The target is the protein kinase domain-containing protein from Polyporaceae, shown as what may be a single domain: MEQFQCKGGKRLTAIREVALKWVVGAKRIAGAKREAGVYDKELQPLQGSAVPRFYGFFKNIIGDLEVGCIVLEWCSGPAIKDTFELNRQRMIAGIALHKAGVRHNKILDPAHYIAVSDGTLRMVGFSSAKTHQCAGTTMLSRDVNGDQKPAKCCSELAALESRFGVDSDRLGREVRLVNRIFPEFDAGFFYSY

The starting design is a 63-residue minibinder: IDLSPLDPYLKDEPGDEEARPDNPYVQVFVVNADDVSVFAGLDPETQAFFESILAEVRAKMDQ

In silico complex, binder last:
Amino acid sequence: MEQFQCKGGKRLTAIREVALKWVVGAKRIAGAKREAGVYDKELQPLQGSAVPRFYGFFKNIIGDLEVGCIVLEWCSGPAIKDTFELNRQRMIAGIALHKAGVRHNKILDPAHYIAVSDGTLRMVGFSSAKTHQCAGTTMLSRDVNGDQKPAKCCSELAALESRFGVDSDRLGREVRLVNRIFPEFDAGFFYSY
Amino acid sequence: IDLSPLDPYLKDEPGDEEARPDNPYVQVFVVNADDVSVFAGLDPETQAFFESILAEVRAKMDQ
């Protein structure tokens, strides 16, 4: 086991450790290629922050098996114990993704979020991800006229807010969580706590 | 090694919601990029593939 220390009180990761994700078969290799492509393009600005660093995708035929390998930064750290903070970090990560032009398509699975020692999350699981121009949500956007239901809403960010978010109806109904967490924000571009 | 820390990397396969540690089609390894000895004991072709992968990874890390 390695000790982790960094600025902010904890070392995040050993710089030289990687995760090797080994997959077998054409279907799983196709998914790994989509995942690698998203890391290498749209997610490049987020590597080492909202997503792991990406070191490559490698293919081979070994015997008669088609095999693939994605190599990512090994991310680890203590779980975020406060459910409110965990969900806030999930929202931050999801918004960063959409600002980078990526729809995750499996964003609701909590297993796709890895806590790291600085108290932030890294998102993984991009094998179904696609490029996406985010329109925001009804809670995150208004059109230039202020209309209540403008032409488009991003269903993924809306789902994320419903499942893990700061929607007060899910967390207690009597507390205006939106007013404490979303003082003012713009659709699909920024989500600050 | 405890598989709990590996779960996030294992569960992202399309159509494979039942990721398991003994699934022969999806496995995750944590390795130090400088230590190829962990692949000793694999068949020679697989070992050579992982060693070539780590050589490429080290080159990117050292940029």

The binder's first strand pairs with the backbone of a target strand that runs through V18, L20, W22 and V24. Its third helix lies across target W22, Y55, F58 and I62, and its first helix sits near target W74. Target R16, K21 and R28 bring positive charge to the site. Structures and outcomes here come from computation, with no laboratory measurement behind them. Each candidate is compared with the baseline, the best design so far.

What happens when D34N and F49L are made together? Binder D34, in a loop, forms a salt bridge with target R16, while F49, in the third helix, rests against target W22, F58, K59, N60, I62 and V67. The pair is predicted to weaken binding and is dropped. N34 only grazes R16, and L49 keeps just W22, N60 and I62. The lost charge, the smaller side chain or both could be responsible.

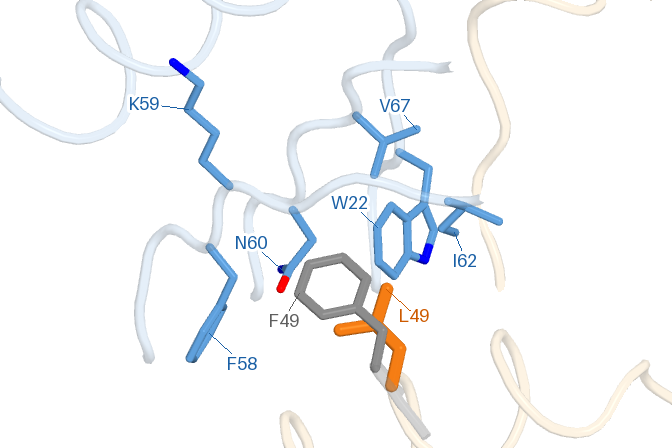
F49L among target W22, F58, K59, N60, I62 and V67, with the old side chain gray, the new one orange and target residues blue. These views use one predicted model apiece and draw its polar contacts as dashes; the description keeps to bonds found in a majority of the models.

How does D34V fare, changing only the aspartate that pairs with target R16? It is expected to reduce affinity. Valine cannot form the salt bridge, and the binder's first helix also loses contacts with target W74 and I114. With the asparagine result, this suggests that a negative charge belongs here.

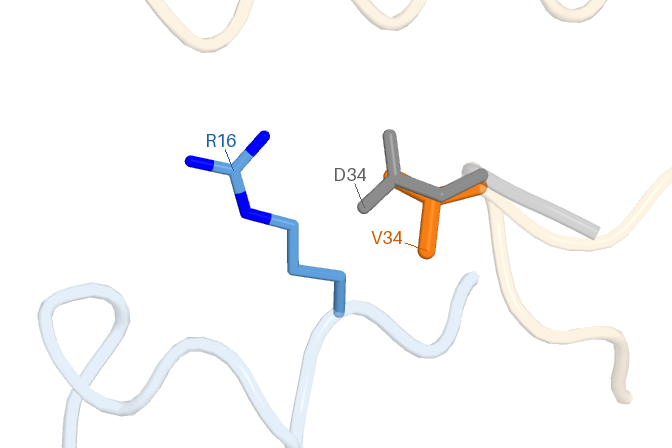
D34V beside target R16.

Does the ring of binder Y25 matter? This loop residue makes a backbone hydrogen bond with target V24 and leans on V24 and R28, and Y25A trims it to a methyl group. The edit is predicted to be harmless but brings no gain, so the baseline stands. A25 keeps the hydrogen bond and still touches R28, which suggests the ring adds little.

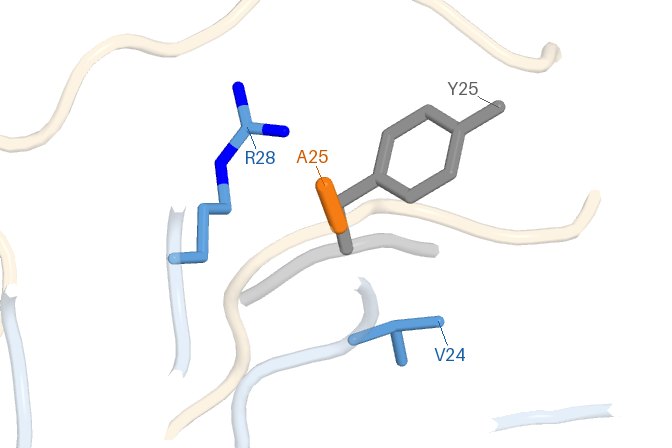
Y25A beside target V24 and R28.

What does F49Q do to the phenylalanine lodged among target W22, F58, I62 and their neighbors? It is predicted to impair binding. Q49 hydrogen bonds to target N60 and the backbone of I61, but leaves the hydrophobic residues behind, and the binder shifts. Like leucine, glutamine probably covers too little of this broad, largely nonpolar patch.

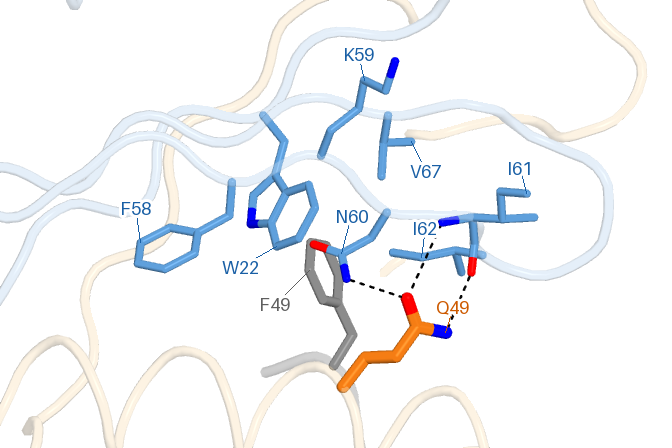
F49Q among target W22, F58, K59, N60, I61, I62 and V67.

How does Y25D fare, putting an acid where the tyrosine meets target V24 and R28? It is predicted to strengthen binding and becomes the baseline. D25 retains the backbone hydrogen bond and both contacts, and binder V26 now reaches R28. Since alanine made no difference, the likely benefit is a negative charge near the arginine.

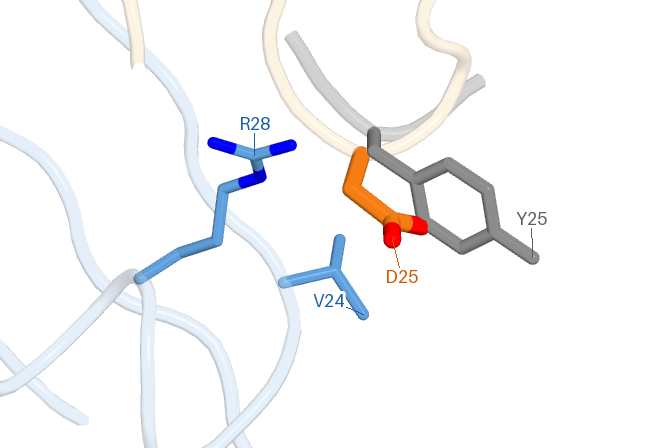
Y25D beside target V24 and R28.

What follows from V30F with N32T, both in the binder's first strand? V30 touches target E17 and W74, while N32 brushes target T13, R16 and E17. The pair is predicted to weaken binding sharply and is discarded. F30 has the same partners as valine, and T32 still skims R16 and E17, so the contacts do not explain the large loss. A ring might crowd the paired strands, but neither edit is tested alone.

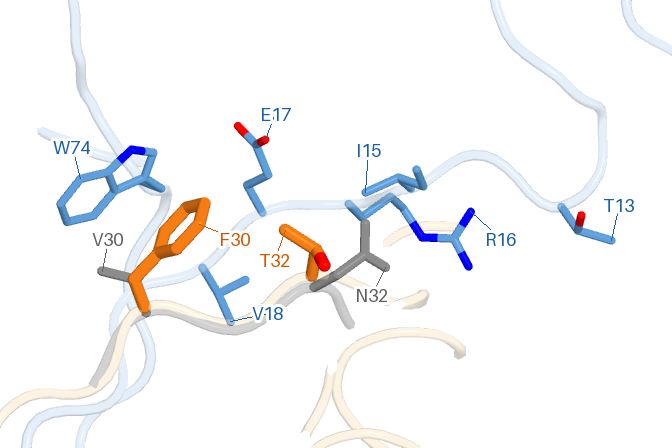
V30F and N32T near target T13, I15, R16, E17, V18 and W74.

What about Y9E together with F39I? Binder Y9, in the first helix, nestles against target A19, L72, W74, I114 and V124 and hydrogen bonds to the backbone of E73 and C75. F39, in the second helix, touches target L20. This candidate is predicted to be harmful. The binder moves, E9 forms a salt bridge with target R103, and I39 has no lasting contact. The new charge pairing apparently fails to repay the lost hydrophobic contacts.

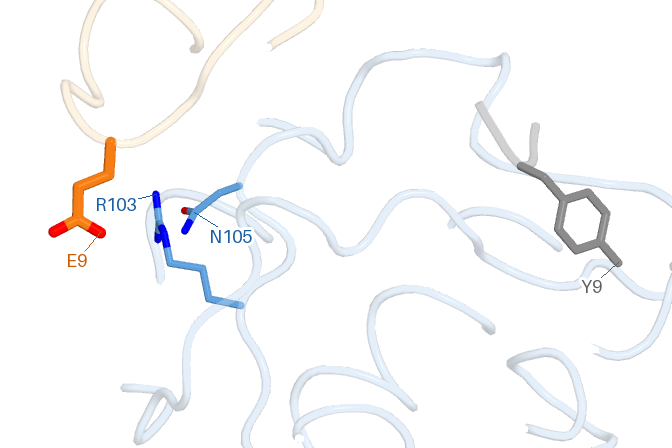
Y9E near target R103 and N105, with the old binder overlaid on the new pose.

How does Y9F fare alongside D43T? The first edit removes the hydroxyl from the tyrosine that bonds to the target backbone at E73 and C75, and the second replaces a loop aspartate that grazes target I62. Together they are expected to reduce affinity. The binder shifts again, F9 settles against target N105, S155, E156 and A159, and T43 makes no stable contact. The hydroxyl may hold the ring in place, though both edits at position 9 come with a second change.

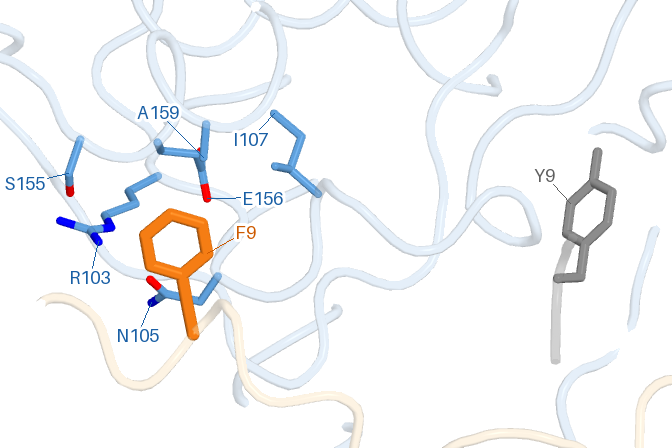
Y9F near target R103, N105, I107, S155, E156 and A159, with the old binder overlaid on the new pose.

What is the effect of V31F? Binder V31, in the first strand, makes a backbone hydrogen bond with target V18 and touches L20. The edit is predicted to impair binding and is set aside. F31 keeps both interactions, but binder F39 loses L20, and binder D12 comes close to target E35, another acid. The ring may displace F39, and the like charges may add a penalty.

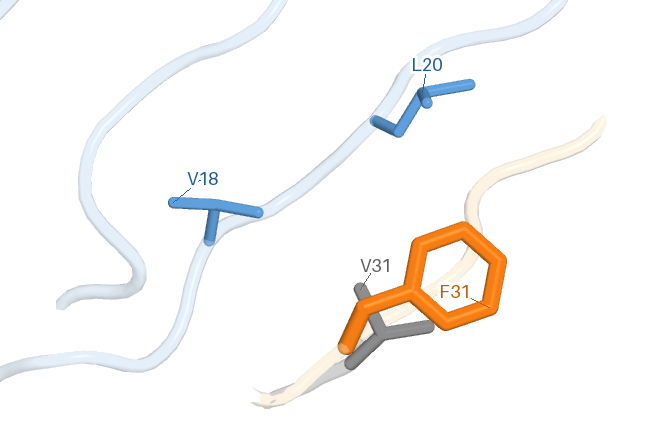
V31F beside target V18 and L20.

What happens with P14A and D62N? Binder P14, in a loop, lightly contacts target R28 and S127, while D62, at the end of the third helix, forms a salt bridge with target R16. The combination is predicted to be damaging. A14 has no persistent contact, N62 only skims R16, and binder D34 lies less snugly against that arginine. The lost salt bridge is a plausible cause, although removing proline could also loosen the loop.

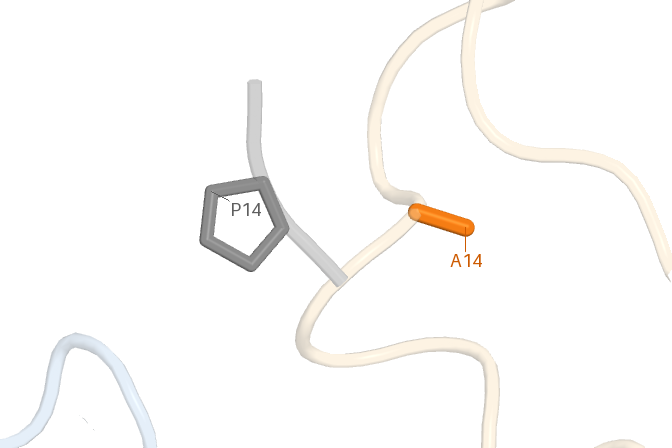
P14A, with the old binder overlaid on the new pose and no target residue close enough to draw.

What does L54P do in the third helix, where the leucine makes only glancing contact with target V18 and L20? It is predicted to be tolerated, with no gain, and is not kept. P54 has no consistent target contact. Proline usually disrupts helices, so the result is surprising, though the leucine probably contributes little to the interface.

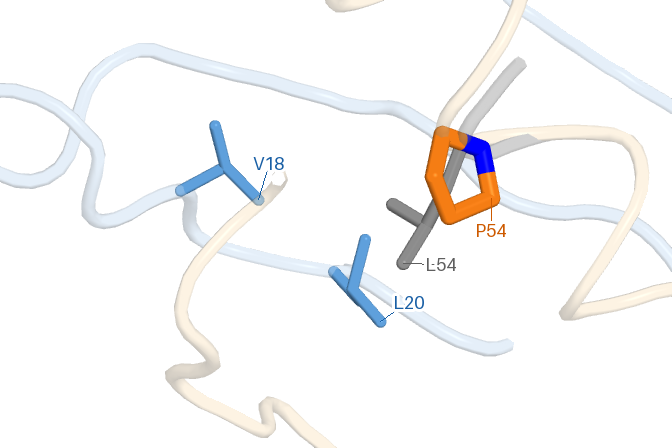
L54P near target V18 and L20.

How does P8M fare, replacing a proline in the first helix that touches target I114? It is predicted to weaken binding. M8 keeps I114 and adds target A111, so the contacts offer no explanation. Proline's rigidity may help shape this end of the binder.

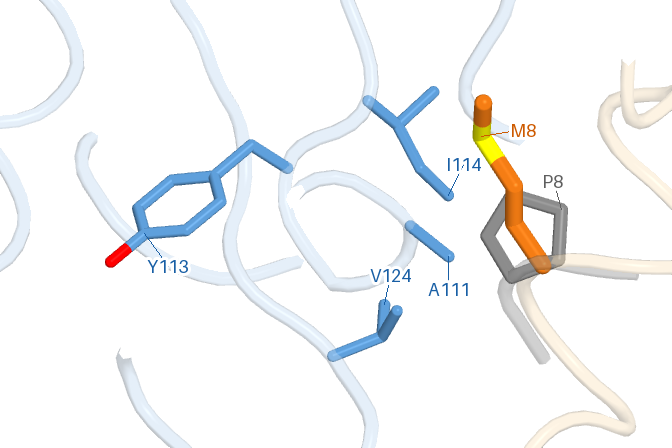
P8M near target A111, Y113, I114 and V124.

What if V31F is combined with D12Y? Binder D12, in a loop, hydrogen bonds to target H112 and, through its backbone, to S127, but sits near the like charge of target D109. V31 contacts target V18 and L20 as before. The pair is predicted to improve binding, and both edits join Y25D in the baseline.

Y12 has no steady target contact, and F31 keeps the valine's interactions while F39 again loses L20. Binder G15 gains a backbone hydrogen bond to target H112, and binder E18 a salt bridge with target R28. Because V31F alone is predicted to be harmful, D12Y makes the difference in this pairing, probably by removing charge repulsion and letting the loop resettle. Whether it would help without F31 is untested.

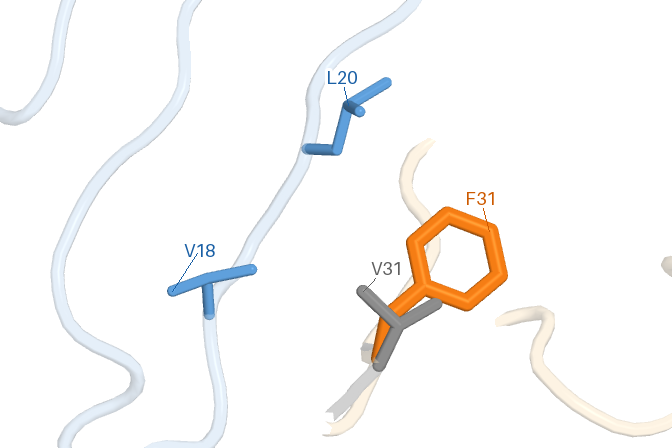
V31F beside target V18 and L20.

What comes of V28S with F50Y? Binder V28, in the first strand, lies against target K21, and F50, in the third helix, against target L20 and W22. The candidate is expected to reduce affinity. S28 only brushes L20 and K21, while Y50 keeps both partners. Serine may weaken the strand and its packing, or the tyrosine hydroxyl may suit its nonpolar surroundings poorly.

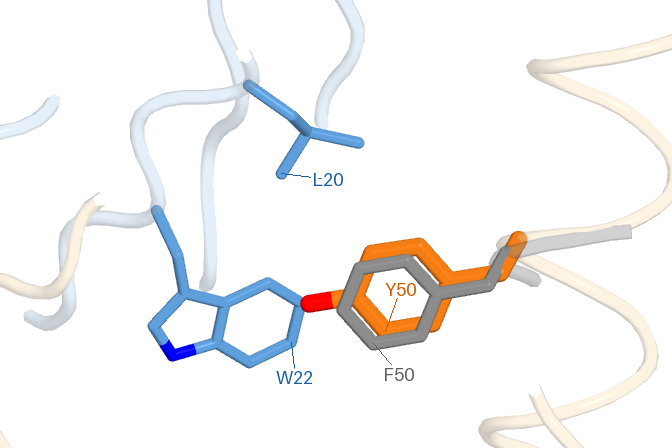
F50Y beside target L20 and W22.

How does A33V affect the loop residue that makes a backbone hydrogen bond with target R16? It is predicted to be harmless, and the baseline is unchanged. V33 preserves the bond and adds contact with target R16 and V18. There seems to be room for a larger side chain but little reward for it.

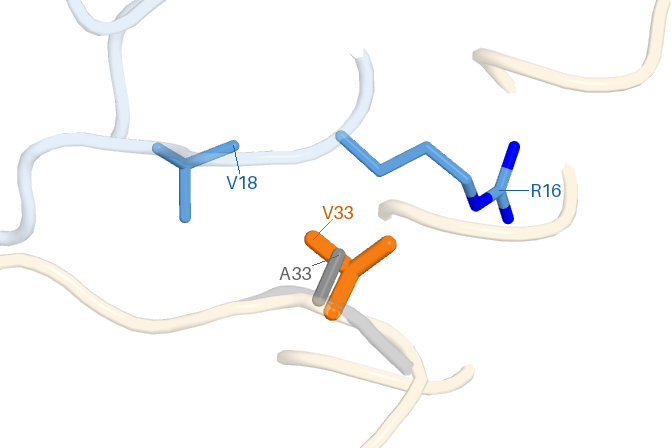
A33V beside target R16 and V18.

What do E45D and I53M do in the third helix? Binder E45 touches target I62, and I53 touches target F58 and C69. Predicted binding stays about the same, so neither is adopted. The shorter D45 hardly reaches I62, while M53 keeps its partners and adds target L20 and V71. The effects may offset each other, or both may be small.

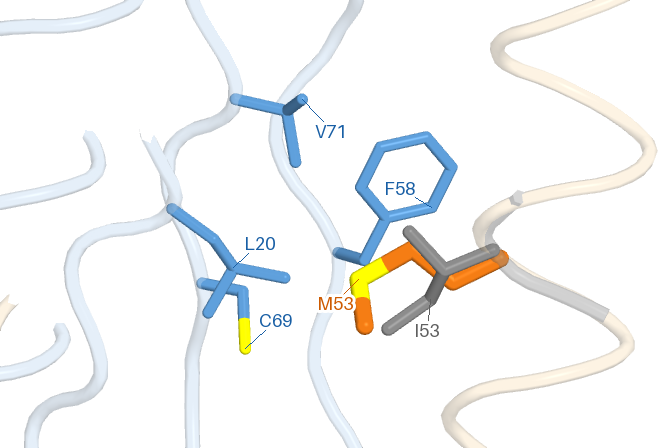
I53M among target L20, F58, C69 and V71.

The best design overall carries D12Y, Y25D and V31F, and is predicted to bind more strongly than the starting design: IDLSPLDPYLKYEPGDEEARPDNPDVQVFVFNADDVSVFAGLDPETQAFFESILAEVRAKMDQ

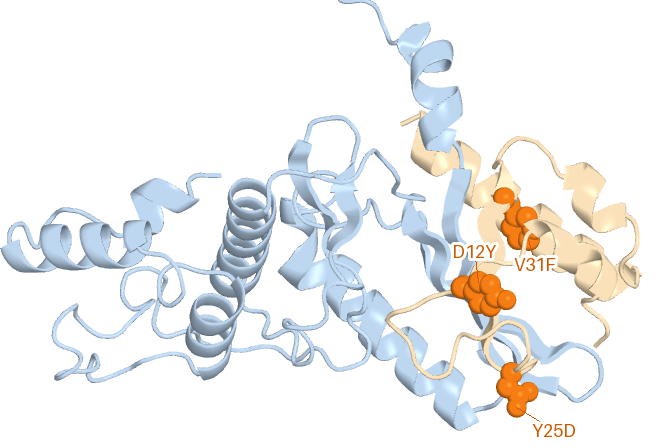
The whole final complex, with the target pale blue, the binder pale orange and side chains that differ from the start as orange spheres.

Against this target, the predictions favor a backbone-paired strand, a hydrophobic helix face and well-placed acids. Binder positions 25, 27, 29, 31 and 33 hydrogen bond to the target backbone from V24 to R16. On the helix, F49, F50, I53 and V57 cover the patch around target L20, W22, Y55 and F58, and phenylalanine is preferred at 49. D34 and D62 pair with target R16, while D25 and E18 form salt bridges with target R28 in the final model.

The predictions argue against neutralizing the acids at R16, placing a smaller or polar side chain at 49, or leaving an acid at 12 near target D109 and E35. Phenylalanine at 31 is favored only alongside D12Y. P8 is best kept, as are Y9 and V28 on the weaker evidence of paired edits, and V30F with N32T is especially worth avoiding. Extra contacts alone, as at positions 8 and 33, bring no predicted gain.